A histidine sits beside two phenylalanines at this site on the ascorbate-specific PTS system EIIA component from Dictyoglomus, with leucines and charged residues along a nearby helix. The binder is a 65-residue, two-helix minibinder. Every structure and outcome here is computed, and none is measured in a lab.

Target sequence: MRLLDLLTLERIRVNVKAKDWKDAIRNVGELMVKTQCVEERYIDAMIKVAESLGPYIVIVPGVAFPHARPEDGVISPCFALITLEEPINFGNPQNDPVKLVIGFAAIDNEQHLEALKELSEILSNDDLVKKIIQAKEEREIFEIIKQFNGVN

Starting binder: MKLTKEQEKKLEKKSEKAIKEYEKYLEKLEKKSSEKEKKKRKKKISTFKAIINAMAVQELVKEEQ

The starting binder is our first lead. Its second helix lays I51 against target I59, F65, L116, L119 and S120, and M55 against target F65, H67 and F104. Its first helix contributes A18 and Y22.

Variant L3N, L11V, Y25F, Q65K has lower predicted affinity than the current lead. Binder L3, in the opening loop, rests on target Y56, while the other three positions make little or no contact. Polar asparagine may suit that ring less well, but the variant has no reliable pose to check.

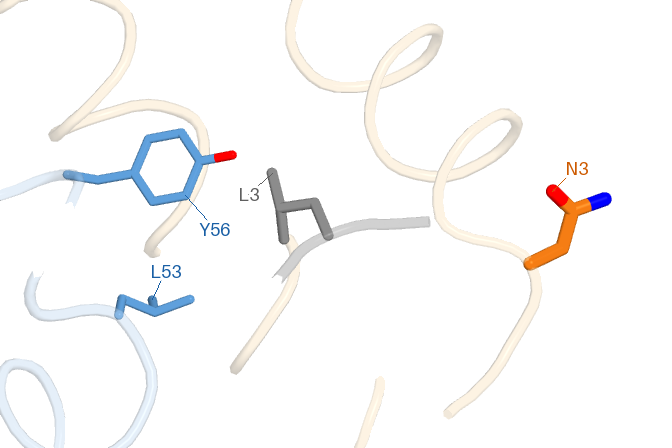
L3N overlaid on the earlier pose near target L53 and Y56, with the old side chain gray, the new one orange and target residues blue. In every panel, a dashed line is a polar contact in that particular model; the text follows the consensus of the predictions, so the two can differ.

Next is the binder carrying F48M, V57T and Q58F, predicted to bind far worse than the current lead. All three alter second-helix contacts: F48 with target L116, K117 and S120, V57 with L53, and Q58 with A68 and R69. Phenylalanine cannot reproduce glutamine's hydrogen bond to the A68 backbone, though the new contacts are uncertain.

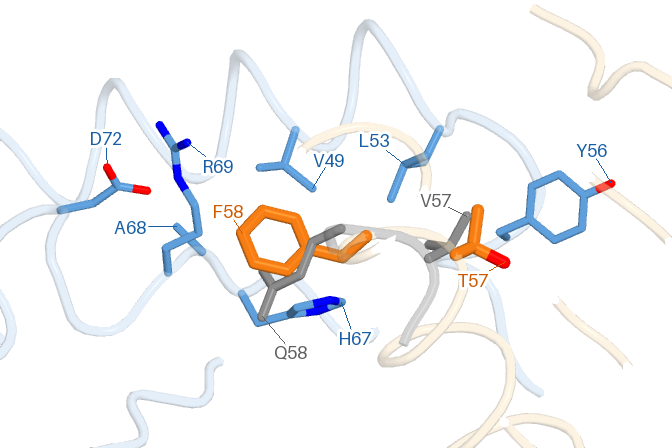
Q58F and V57T near target L53, A68 and R69.

Once M1L, L11F and Q58R are introduced, predicted binding weakens. Of the three original residues, only Q58 has substantial contacts. Arginine there might repel target R69, but this variant cannot be placed with confidence.

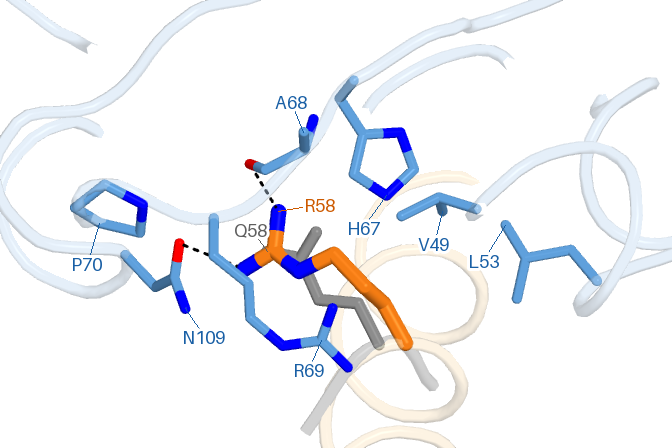
Q58R near target H67, A68 and R69.

Variant K28E, V57I, Q58E has lower predicted affinity. Binder K28 has no stable contact, isoleucine enlarges the side chain facing target L53, and glutamate removes the amide that bonds to target A68. Without a dependable pose, the cause stays open.

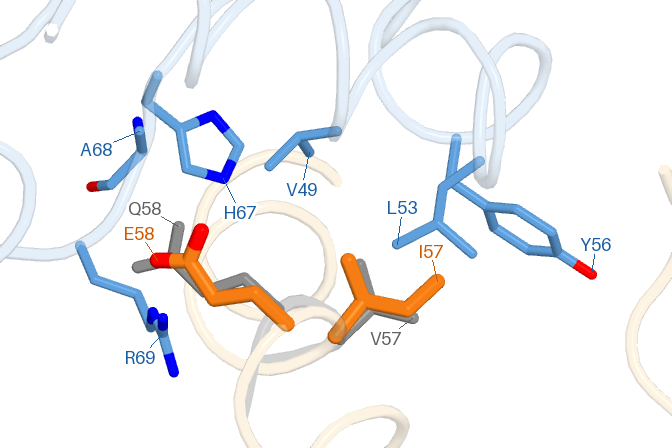
Q58E and V57I near target L53, A68 and R69.

The binder carrying E8D, K43F and A50Q is predicted to underperform the current lead. Its placement is unclear, but phenylalanine cannot keep K43's salt bridge to target D126, and glutamine may crowd target I59 where A50 fits. Binder E8 only grazes target Y56.

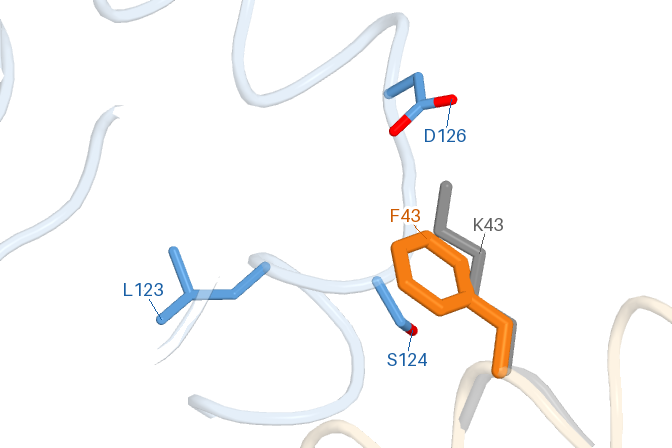
K43F near target L123, S124 and D126.

With M1P and M55S, the design becomes a much weaker binder in the prediction, with no settled pose. Binder M1 is peripheral, whereas M55 lies against three target rings. Serine is short and polar, so it probably leaves that surface uncovered.

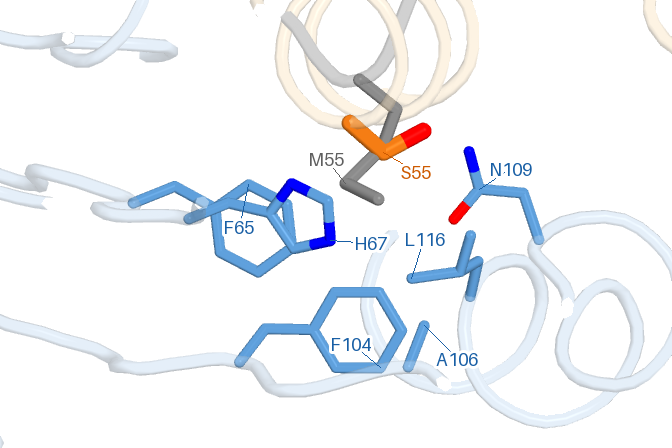
M55S near target F65, H67 and F104.

For variant L11G, A50L, A54L, computed affinity is lower. Binder A50 touches target I59, and A54 forms a backbone hydrogen bond with target H67. Leucines may obstruct this close approach, and glycine may loosen the first helix, though no reliable structure confirms either idea.

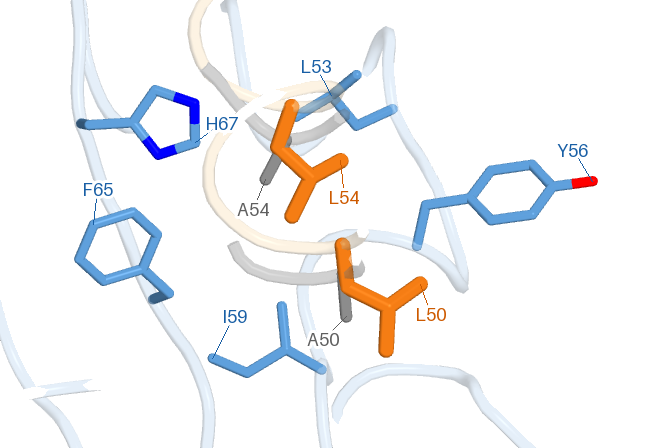
A54L and A50L near target I59, F65 and H67.

The binder carrying L29R and K62R far outperforms the current lead in predicted binding and replaces it. On the first helix, L29 has no lasting contact, but R29 forms a salt bridge with target E121. R62 stays against the like-charged target R69 and, in this model, lacks lysine's bridge to target E71. The new E121 pairing is therefore the likelier benefit, although neither mutation is tested alone.

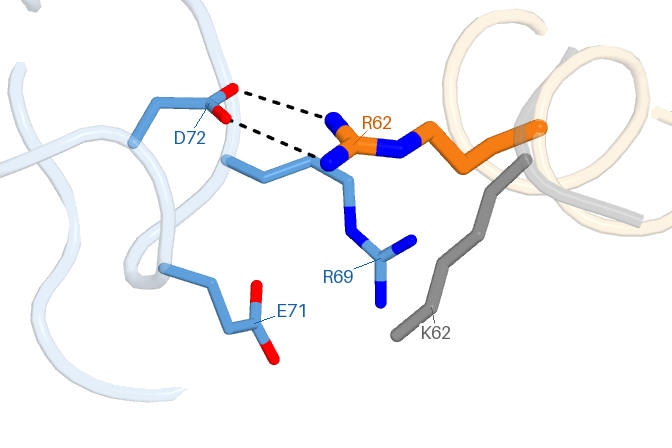
K62R near target R69, E71 and D72.

Once R29M, A50D, M55L and E59R are introduced, predicted binding becomes far weaker. Methionine gives up the bridge to target E121, and aspartate brings charge to the position facing hydrophobic target I59. L55 remains nonpolar, while R59 could repel target R69. With no trustworthy pose, these effects cannot be separated.

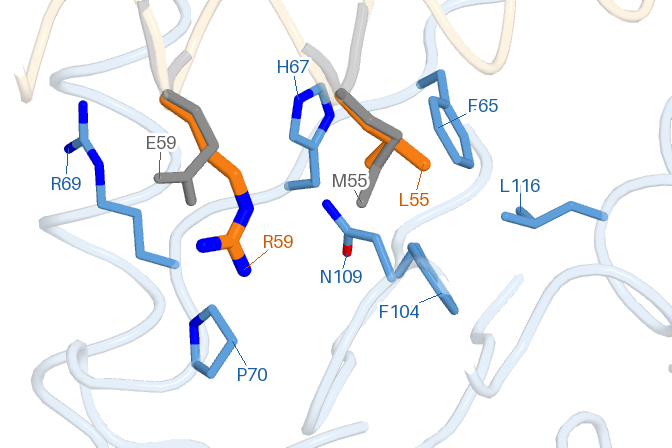
M55L and E59R near target F65, H67, R69 and F104.

Variant Y22F, E37A, M55L has higher predicted affinity and becomes the current lead. F22 loses tyrosine's hydrogen bond to target E121 but lies against both K117 and E121. L55 keeps methionine's three ring partners, and position 37 makes no steady contact. Binder A18 and K44 also gain packing on target L113 and E121, respectively, suggesting a closer fit. M55L was also in the previous variant, a reminder that a losing group can contain an acceptable mutation.

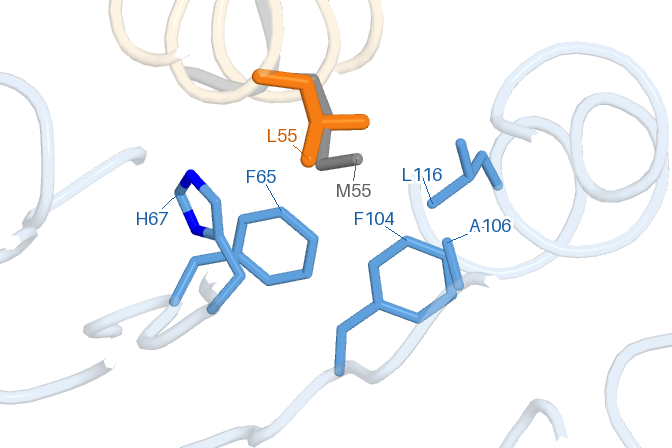
M55L near target F65, H67 and F104.

Next comes the binder carrying L3V, F22D and L55N, expected to bind far worse than the current lead. Valine shortens the side chain on target Y56, aspartate risks repelling target E121, and asparagine offers a polar group to target F65 and F104. Lost nonpolar packing is plausible, although the new arrangement is unresolved.

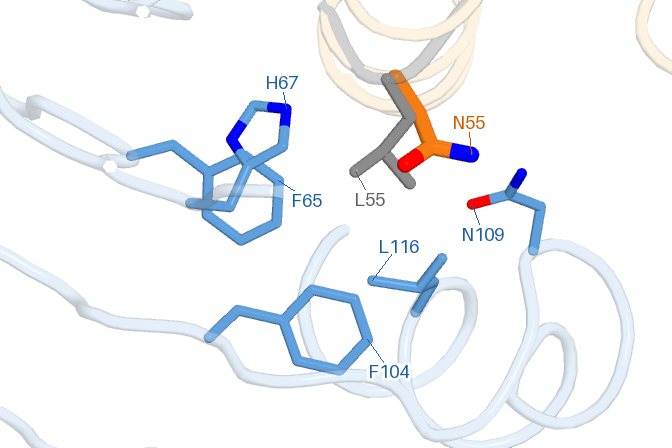
L55N near target F65, H67 and F104.

Introducing Y25V and I51K makes predicted binding much weaker. Binder Y25 only brushes target E121, but I51 nestles among target I59, F65, L116 and L119. No clear pose emerges, yet burying lysine's charge among those hydrophobic residues would probably be costly.

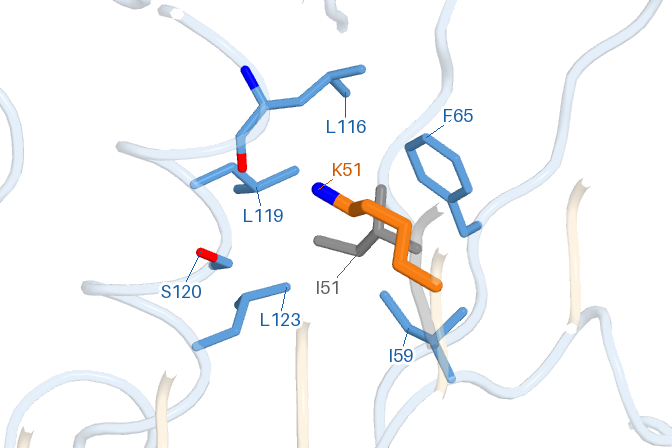
I51K overlaid on the earlier pose near target I59, F65, L116 and L119.

Variant A18F, I51Y, Q58K has far lower predicted affinity. F18 still meets target L113, Y51 keeps isoleucine's partners and adds target L123, and K58 lies against target H67, A68 and R69. Binder T47 loses target S124, but contacts alone hardly explain the drop. Tyrosine may be too bulky or polar for the pocket, and lysine may repel R69.

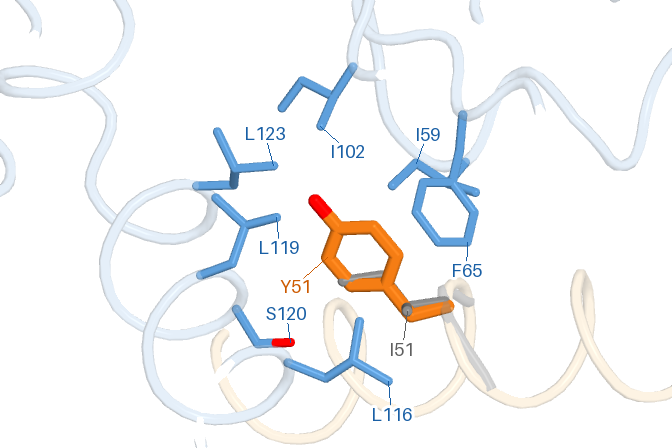
I51Y near target I59, F65, L119 and L123.

The binder carrying L55W, Q58A and R62D falls below the current lead in modelled binding. W55 touches target F104, A106 and L116 but leaves F65 and H67, while A58 retains target A68 and loses V49 and R69. D62 pairs with target R69 but sits near the like-charged E71, which R62 bridges in this lead. Lost packing may outweigh the new pairing.

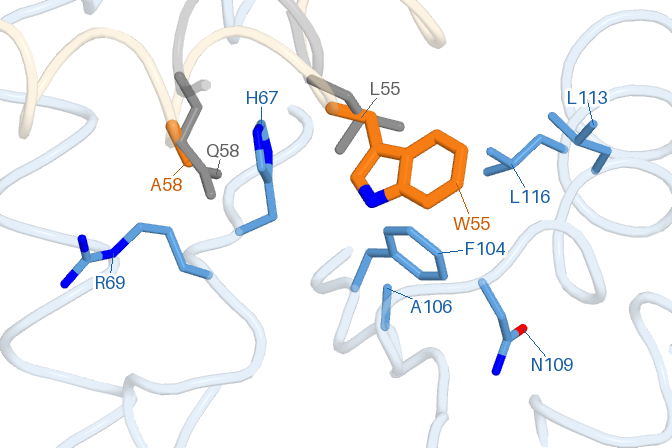
L55W and Q58A near target H67, R69, F104 and L116.

Once L26I, R29N, F48M and V57E are introduced, the binder is predicted to hold far more weakly. M48 and E57 keep their predecessors' partners, although E57 puts charge against target L53 and Y56. Neither I26 nor N29 steadily reaches the target, and the salt bridges from binder R29 and K44 to target E121 both vanish, a plausible source of the loss.

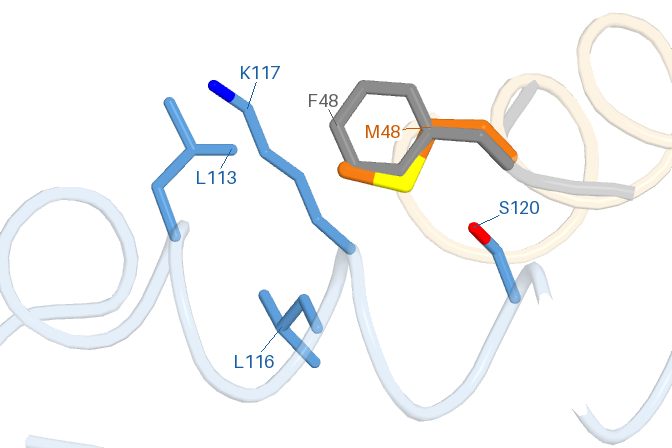
F48M near target L116, K117 and S120.

Variant S15N, V57I, Q58E has higher computed affinity and is carried forward. N15, like serine, makes no stable contact. I57 offers more hydrocarbon to target L53 and Y56, while E58 keeps target V49 and leaves A68 and R69. Elsewhere, binder L3 gains a backbone hydrogen bond to target Y56 and L55 reaches target L116, perhaps offsetting R62's lost bridge to E71. V57I and Q58E fared worse earlier alongside K28E, so the surrounding sequence appears to matter.

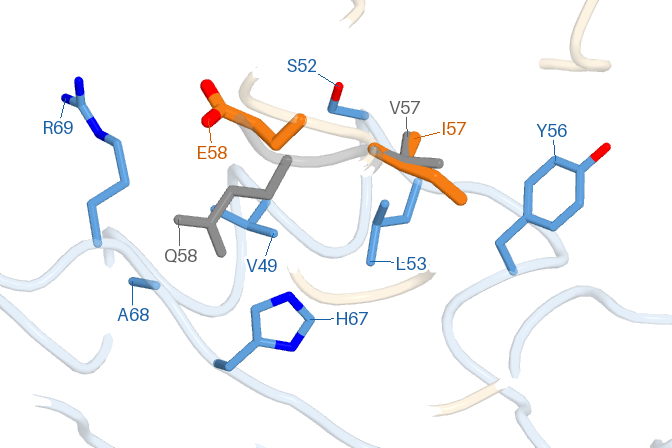
Q58E and V57I near target V49, L53, Y56 and R69.

The binder carrying E6K, E30D and K43R roughly matches the current lead in predicted binding and is not kept. R43 preserves lysine's packing on target S124 and salt bridge to D126, though not its hydrogen bond to the S124 backbone. D30 withdraws a negative charge from beside target E121, and position 6 stays out of contact. Either positive residue seems acceptable at 43.

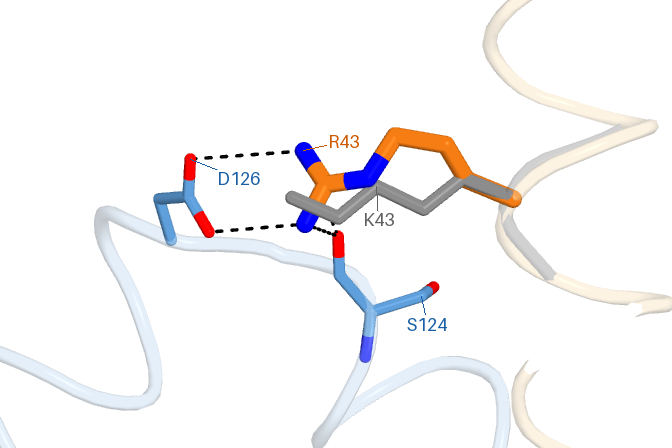
K43R near target S124 and D126.

With Y25E, T47V, K49R and V61L, the design becomes a tighter binder in the prediction and takes over as the current lead. Where Y25 only skimmed the target, E25 forms a salt bridge with target K117, despite nearby E114. V47 replaces threonine's hydroxyl with a methyl group, which may better suit target V60 and L123. R49 has no steady partner, and L61 just reaches target S52. The gain cannot be assigned to one mutation.

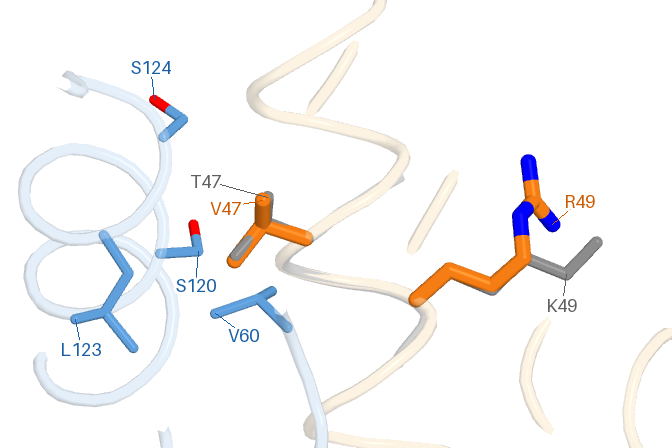
T47V and K49R near target V60, S120, L123 and S124.

Variant R29L, K44M, L55E, E58A has far lower predicted affinity. Both salt bridges to target E121 disappear. E55 forms hydrogen bonds with target H67 and H112 but loses F65 and L116, while A58 still touches target V49. The new polar bonds apparently cannot repay the lost charge pairing and hydrophobic packing.

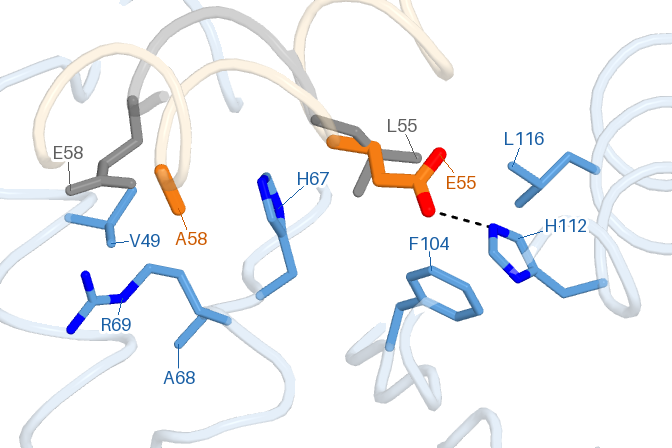
L55E and E58A near target V49, H67, F104 and H112.

The best design overall is predicted to bind far better than the start. It carries S15N, Y22F, Y25E, L29R, E37A, T47V, K49R, M55L, V57I, Q58E, V61L and K62R.

Final binder: MKLTKEQEKKLEKKNEKAIKEFEKELEKREKKSSEKAKKKRKKKISVFRAIINALAIEELLREEQ

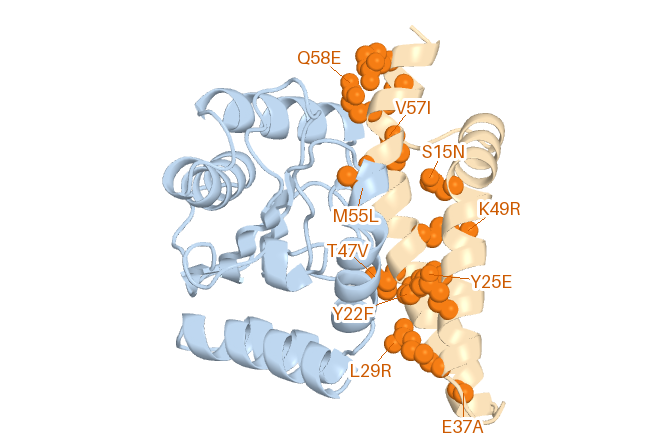
The final complex, with the target pale blue, the binder pale orange and side chains that differ from the start as orange spheres.

The predictions favor a binder with a hydrophobic face on its second helix: isoleucine at 51 against target I59, F65 and L119, and leucine or methionine at 55 against target F65, H67 and F104. Around them, binder V47 covers target V60 and L123, F48 covers L116, and I57 covers L53 and Y56. Small alanines at 50 and 54 appear to let the helix sit close, while binder L3 and F22 extend the packing.

At the rim, the predictions favor complementary charges: positive residues at binder 29 and 44 for target E121, lysine or arginine at 43 for target D126, and glutamate at 25 for target K117. They argue against polar, charged or oversized side chains at 51 and 55, larger ones at 50 and 54, positive charge at 58, and removing the partners of E121. Because every variant combines mutations, each of these preferences remains an inference.